# Varying a nanobody against a DUF4880 protein

The target is a DUF4880 domain-containing protein from Burkholderiales: MTQEQDDPIWSTAWQWVQREYDHESFDARARAEMTAWLLADPLHRKAYDRAARLWLLAGLVPPAATE

The starting nanobody, numbered sequentially along its chain, is: DVQLVESGGGLVQPGGSLRLSCAYSGSGSTLARMDWYRQAPGKERELVAGIMPRLRPSADSTNYADSVKGRFTISRDSAKNTVYLQMNSLKPEDTAVYYCNARVVRNEELYDYWGQGTQVTVSS

In silico complex, binder last:
């Protein structure tokens, strides 16, 4: 969950990625809503693509010796 | 910029409980996940528990090392960037310095931040 975010597009994109990974609540209706939001503005799609990539990277287990 | 504040360590008897806290702060950043690690003397640092926030806290993704499953619980305060590690049924082998790690998005890049560690000692 984002806090103290000064970019509402980024915050919304991050929340969509979070919802996507909430498998029990992300149904066809939620997907349609997300798709409509993505199509509404090219900046929405750009932010979502970046958020999705960073979400996947953050889920990787970090090496113990790397910081 | 980004600050991690750990607390809750101490000395406890076997079978006792402690709750560790890790508070994250940093404007213009997004907390992607938090993990607790521990390092006992002469041992490598090991992952203890991790949490990736979902939109609903009840749906958060959590994971645990086998050695702590059923005894430790990682959780968060949905109103704050604070993560807790509830440690129950503590054993002498849980003695270690516990570190929190925050993986944070800033300027569309991913960074790791580490706390300075808090000592947990379990002895009779």
């Amino acid at each position: 969950m984002t806090q103290e975010q000064d970019d509402p597009i980024w915050s919304t994109a991050w929340q969509w990625v979070q919802r996507e990974y909430d498998h029990e609540s992300f149904d066809a209706r939620a997907r349609a809503e997300m798709t409509a939001w993505l199509l509404a503005d090219p900046l929405h799609r750009k932010a979502y693509d970046r958020a999705a990539r960073l979400w996947l990277l953050a889920g990787l287990v970090p090496p113990a010796a790397t910081e | 910029d980004v600050q991690l504040v750990e607390s809750g360590g101490g000395l406890v008897q076997p079978g006792g409980s402690l709750r560790l806290s890790c508070a994250y702060s940093g404007s213009g950043s997004t907390l992607a996940r938090m993990d607790w690690y521990r390092q006992a003397p002469g041992k490598e640092r090991e992952l203890v528990a991790g949490i990736m926030p979902r939109l609903r806290p009840s749906a958060d993704s959590t994971n645990y090392a086998d050695s702590v499953k059923g005894r430790f619980t990682i959780s968060r305060d949905s109103a704050k960037n604070t993560v807790y590690l509830q440690m129950n049924s503590l054993k002498p082998e849980d003695t270690a310095v516990y570190y929190c790690n925050a993986r944070v998005v800033r300027n569309e890049e991913l960074y790791d931040y580490w706390g300075q560690g808090t000592q947990v000692t379990v002895s009779s």

All structures and outcomes here are computed rather than measured.

1. Here's the takeaway for E108->R: predicted binding improves. In the binder's CDR3, glutamate rests against target R50, whereas arginine packs on target W10 and makes a backbone hydrogen bond to R50. Its long side chain plausibly suits the tryptophan ring, although the pose also shifts and binder A59 leaves target D22. This variant becomes the current lead.

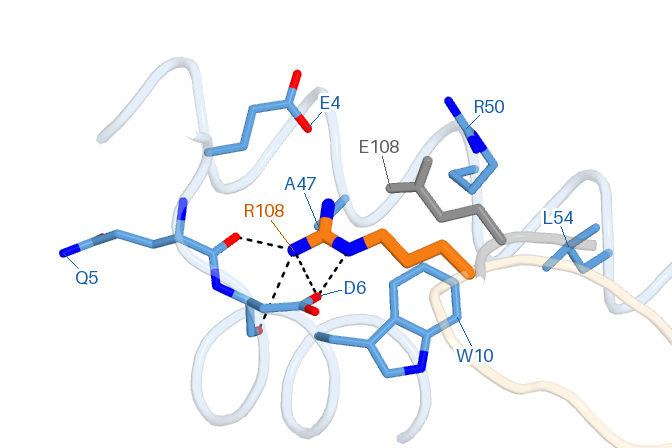
E108->R is shown near target W10 and R50, with the old side chain gray, the new one orange and target residues blue. Throughout, dashed lines are the polar contacts of just the one model drawn; a bond that most other predictions lack is treated as absent in the text.

2. With N101->I + R103->F + R108->M, all in CDR3, predicted binding goes down. Binder N101 has no steady contact, but R103 hydrogen-bonds to the backbone of target L57 and L60, which a phenylalanine side chain cannot do. R108 is replaced too, and the variant has no reliable pose to separate these effects. The lead stays.

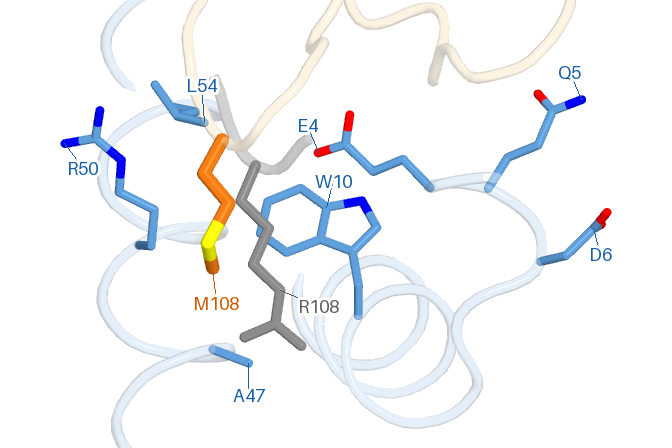
R108->M is shown near target W10, R50 and L54.

3. The sequence containing R33->N + P53->L + R103->H is predicted to bind much more loosely and is dropped. Binder R33 in CDR1 and P53 in CDR2 only graze the target. The shorter histidine may fail to reach the backbone that R103 holds, though the variant's placement is too uncertain to tell.

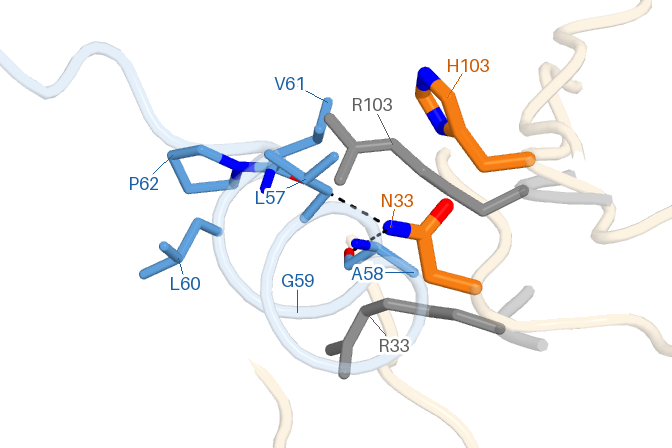
R103->H and R33->N are shown beside target L57 through P62.

4. For P53->S + R108->H, predicted binding deteriorates. Serine frees the CDR2 backbone where proline brushes target Q18 and W55, while histidine shortens the side chain lying on target W10. Either could matter, and the model offers no dependable arrangement. Neither swap is kept.

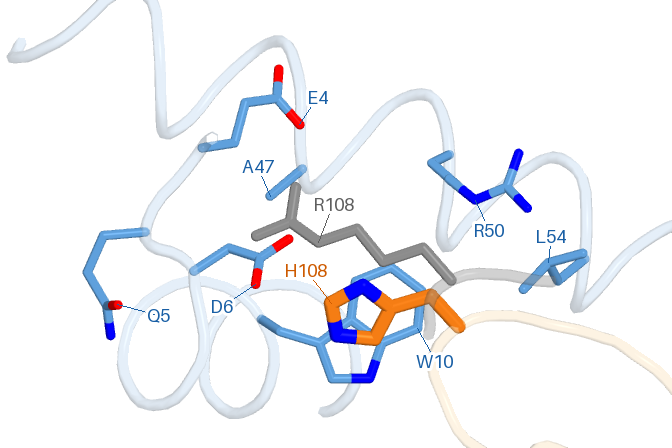
R108->H is shown near target W10 and R50.

5. What happens with P53->S + V105->E + R108->T is that predicted binding falls sharply. Binder V105 in CDR3 sits among target W10, W14 and L54, a hydrophobic patch where burying a charge should be costly. That is an inference, since three residues change and no clear pose emerges. The lead is unchanged.

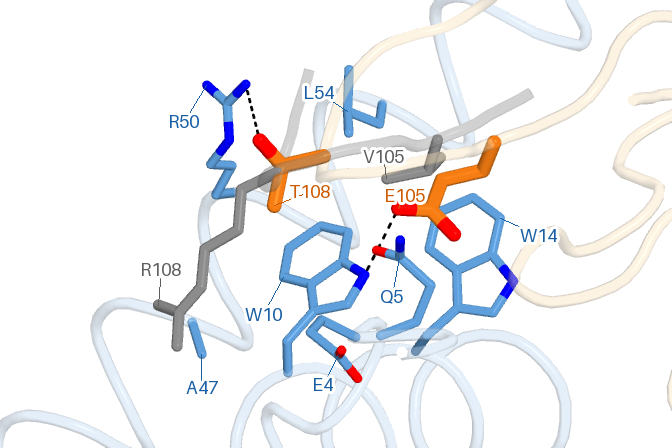
R108->T and V105->E are shown near target W10, W14, R50 and L54.

6. The variant carrying T30->S + R103->H is expected to bind more loosely and is set aside. Serine removes a methyl group from a CDR1 residue packed on target W14, and histidine again replaces the arginine that holds the target backbone. Without a trustworthy pose, their shares of the loss are unknown.

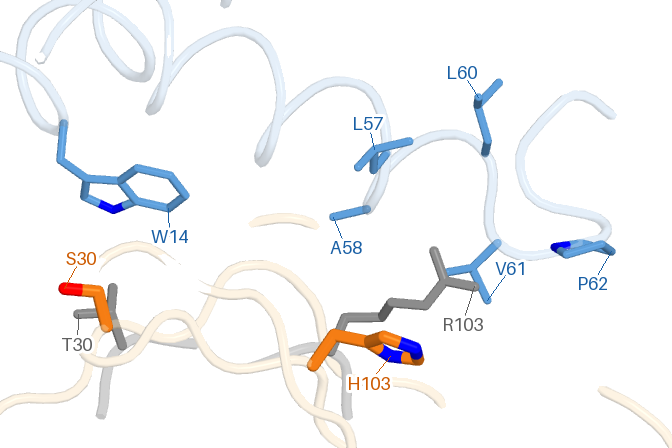
R103->H and T30->S are shown with target W14, L57 and L60.

7. The takeaway for R54->N + L55->Y in CDR2 is that predicted binding improves. Binder position 54 trades packing on target Y21 and W55 for packing on Q18 and a hydrogen bond to its backbone. Y55 keeps leucine's contact with target R19 and adds packing and a backbone hydrogen bond at Q18. Elsewhere, binder R56 bonds to target S25, A59 returns to D22, and E109 forms a salt bridge with R50. The richer polar network may explain the gain, and both swaps enter the lead.

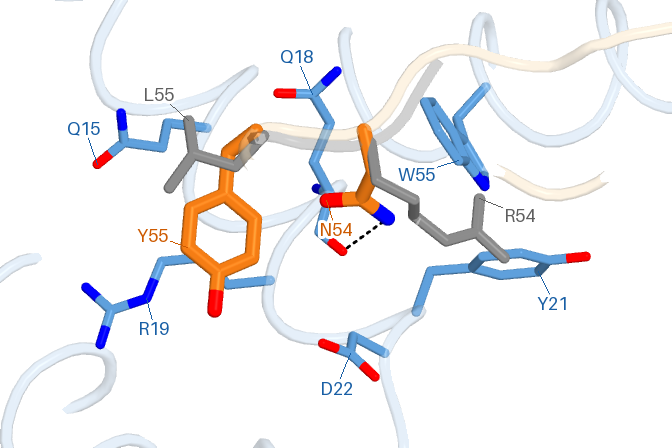
R54->N and L55->Y are shown near target Q18, R19, Y21 and W55.

8. With N54->L + Y55->L + R56->S, predicted binding stays about level. The binder gives up its hydrogen bonds from 54 and 55 to target Q18, along with R56's salt bridge to target D22 and bond to S25. In exchange, L54 packs on target Q18, Y21, D22 and W55. Broader packing may offset the lost polar contacts, but the current lead stands.

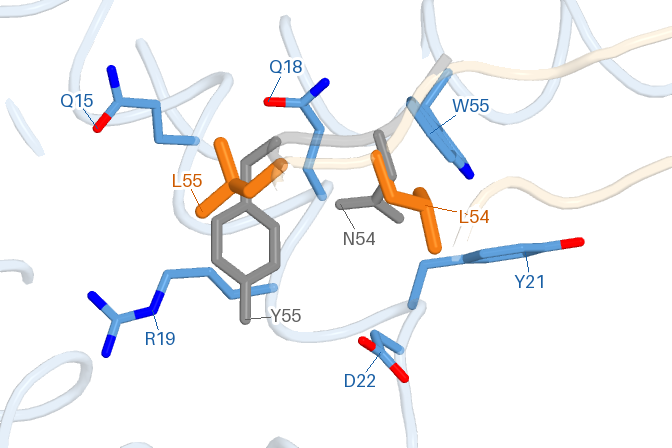
N54->L and Y55->L are shown near target Q15, Q18, R19, Y21 and W55.

9. The sequence containing M52->N + Y55->L + R56->S is modelled as binding far more loosely, with no settled pose, and is discarded. Binder M52 in CDR2 covers target W55, A58 and G59, a surface that probably suits methionine better than a short amide. This variant also lacks the L54 that accompanied the other two swaps previously, so M52->N cannot take all the blame.

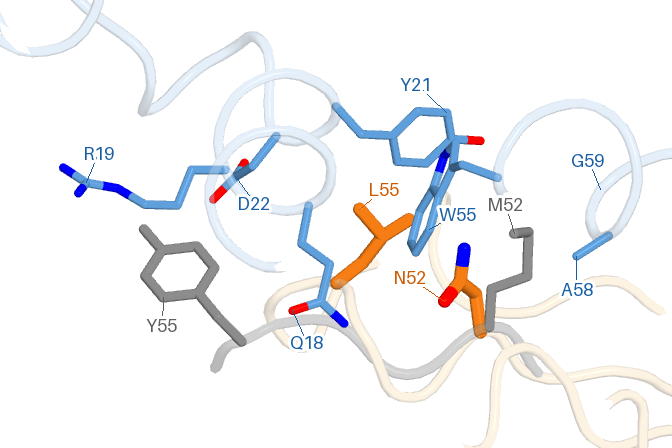
Y55->L and M52->N are shown near target Q18, R19, W55 and A58, with the variant laid onto the earlier design's pose.

10. Here's the takeaway for P53->I + N54->Y + R56->K: predicted binding improves. Binder positions 53 and 54 lose their hydrogen bonds to target Q18, but Y54 spreads across target Q18, Y21, D22 and W55. K56 preserves the salt bridge to target D22 and the bond to S25, while I53 makes only slight contact. The aromatic packing is a plausible cause, though not isolated. All three swaps carry forward.

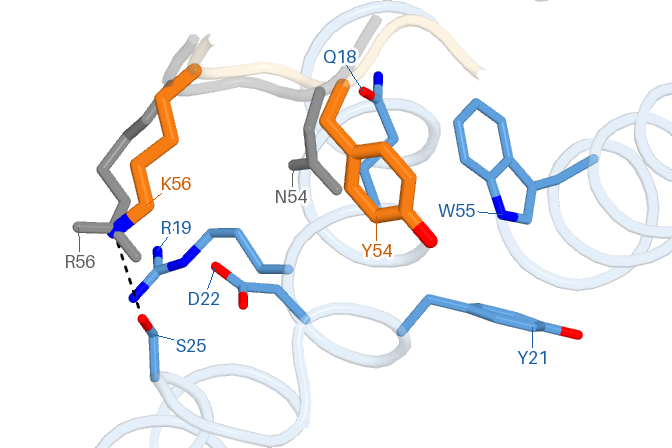
N54->Y and R56->K are shown near target Q18, Y21, D22, S25 and W55.

11. With Y54->R alone, predicted binding goes down steeply. Arginine gains a salt bridge to target D22 and a hydrogen bond to the backbone of Y21, yet of tyrosine's packing partners it keeps only target W55. The pose shifts, and binder Y55 loses its hydrogen bonds to target Q18 and D22. Broad packing here appears to be worth more than another charge pair, so Y54 stays.

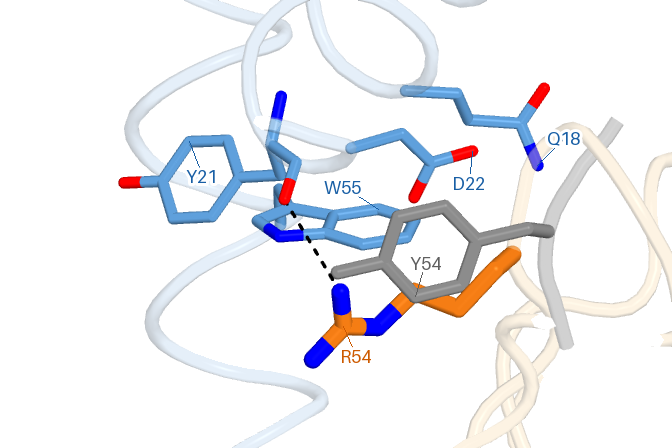
Y54->R is shown among target Q18, Y21, D22 and W55.

12. The variant with T30->F + A32->P + R106->S is predicted to bind more tightly. In CDR1, T30 only skims target W14, whereas F30 packs on target E4, Q5, W10, S11 and W14. P32 extends alanine's contact with target W14 to W55 and A58. In CDR3, S106 brushes target E4 where arginine had no steady partner, and binder G28 and N107 gain backbone hydrogen bonds to E4. A few packing contacts disappear elsewhere, but fuller coverage of the tryptophans probably outweighs them. This is the new lead.

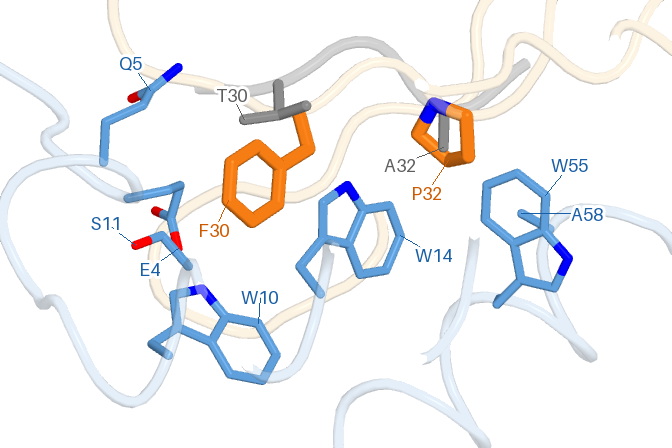
T30->F and A32->P are shown near target E4, W10, W14, W55 and A58.

13. For P32->W + N107->H + R108->W, predicted binding deteriorates severely. Tryptophan may be too large for binder P32's site, and at 108 it cannot keep the salt bridge that arginine now makes with target D7. Binder N107, whose backbone bonds to target E4, changes as well. The model cannot place this variant with confidence, and it is dropped.

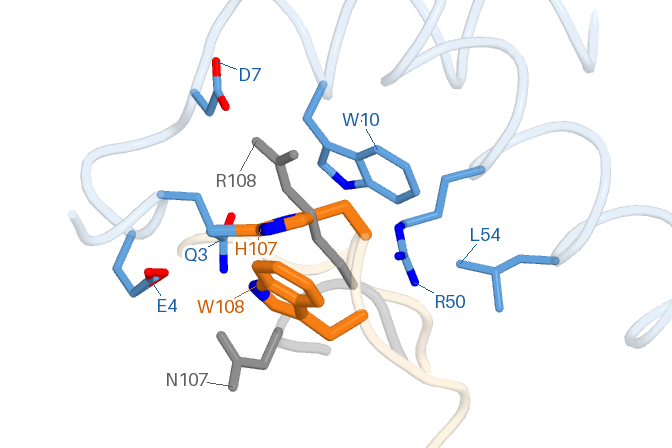
R108->W and N107->H are shown near target E4, D7, W10 and R50.

14. What happens with S29->T is that predicted binding drops a long way. In CDR1, serine lightly touches target E4 and Q5, and threonine has no steady contact. Farther off, binder framework residue L47 leaves target V61, and R103 loses its bond to the target L60 backbone. The local contacts do not explain so large an effect. S29 is retained.

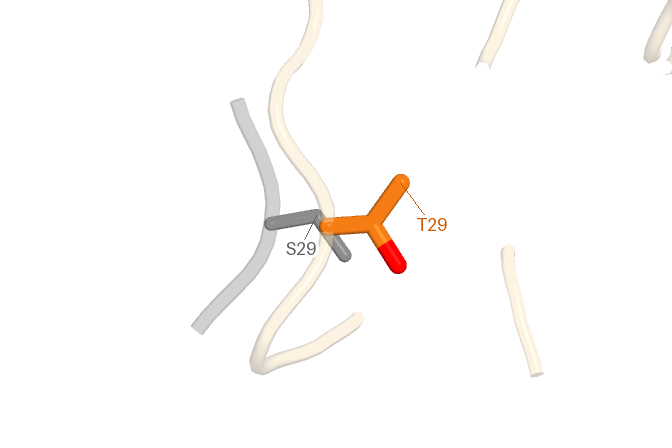
S29->T is shown with the old binder laid onto the new pose and no target residue close enough to draw.

15. The sequence containing F30->R + P32->M is expected to bind much more loosely and yields no credible pose. Two compact rings against target W10, W14 and W55 become flexible chains, one of them charged. They probably fit that surface less well, and the lead keeps both rings.

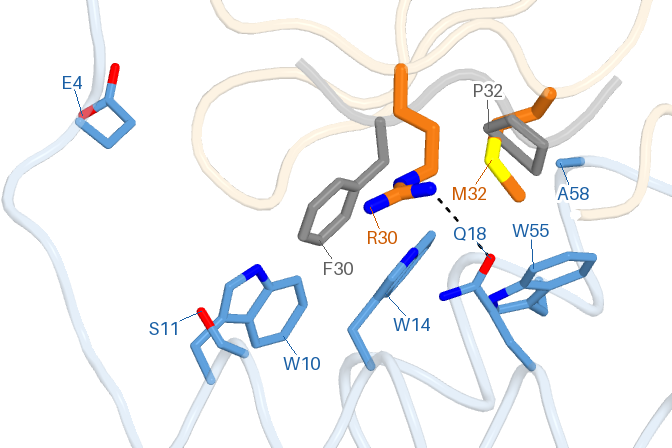
F30->R and P32->M are shown near target W10, W14, W55 and A58.

16. The takeaway for G28->E + F30->L is weaker predicted binding. Binder G28's backbone hydrogen bond with target E4 gives way to a glancing contact, with glutamate placed near a like charge. L30 keeps only target W14 from phenylalanine's broad footprint. Both losses may contribute, and neither swap is adopted.

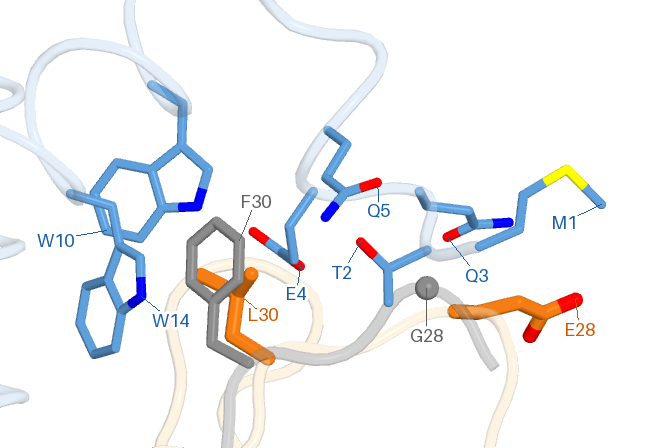
F30->L and G28->E are shown near target T2, E4, W10 and W14.

17. With R33->F + R103->G, predicted binding goes down heavily. Binder R33 only grazes target A58 and G59, but glycine removes the side chain that packs on A58 and bonds to the A58 and L60 backbone. That loss is the likelier cause, though no firm pose confirms it. The lead stays.

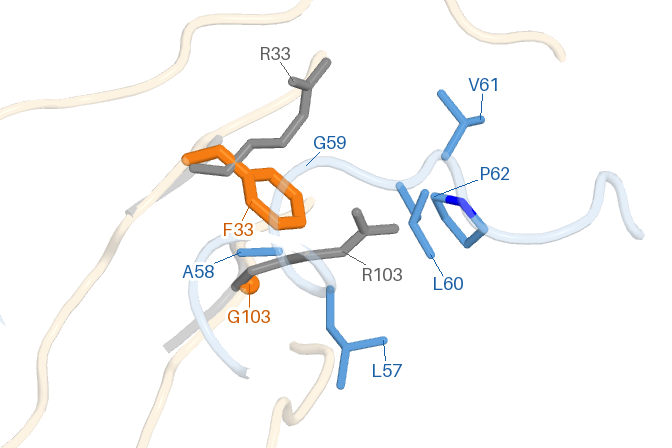
R103->G and R33->F are shown beside target L57 through P62, with the variant laid onto the earlier design's pose.

The best design is variant 12, which has a confidently modelled interface and far better predicted binding than the start: DVQLVESGGGLVQPGGSLRLSCAYSGSGSFLPRMDWYRQAPGKERELVAGIMIYYKPSADSTNYADSVKGRFTISRDSAKNTVYLQMNSLKPEDTAVYYCNARVVSNRELYDYWGQGTQVTVSS

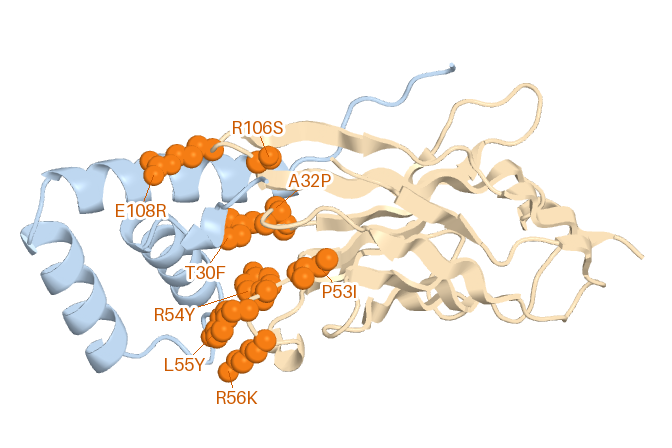
The final complex is shown with the target pale blue, the binder pale orange and side chains that differ from the start as orange spheres.

The predictions favor covering this target's exposed aromatic residues with well-fitted rings and hydrophobic side chains. Binder F30 and P32 lie against target W10, W14 and W55, V105 against W14 and L54, M52 against W55, and L110 against L57 and A58. Binder position 54 appears to want broad, uncharged packing across target Q18, Y21 and W55, which tyrosine supplies, with Y55 alongside on Q18 and R19.

Around that packing, the predictions favor long basic side chains: lysine or arginine at binder 56 for target D22, R108 for target D7 and W10, and R103 for the target backbone near L60. Binder E109 pairs with target R50, and the backbones of G28 and N107 hold target E4.

The clearest swaps to avoid are Y54->R and S29->T, each of which sharply lowers predicted binding on its own. Every variant replacing R103 or R108 also fares worse, as do those putting a charge at binder 28, 30 or 105, but these changes always come with other swaps, so their individual costs remain uncertain.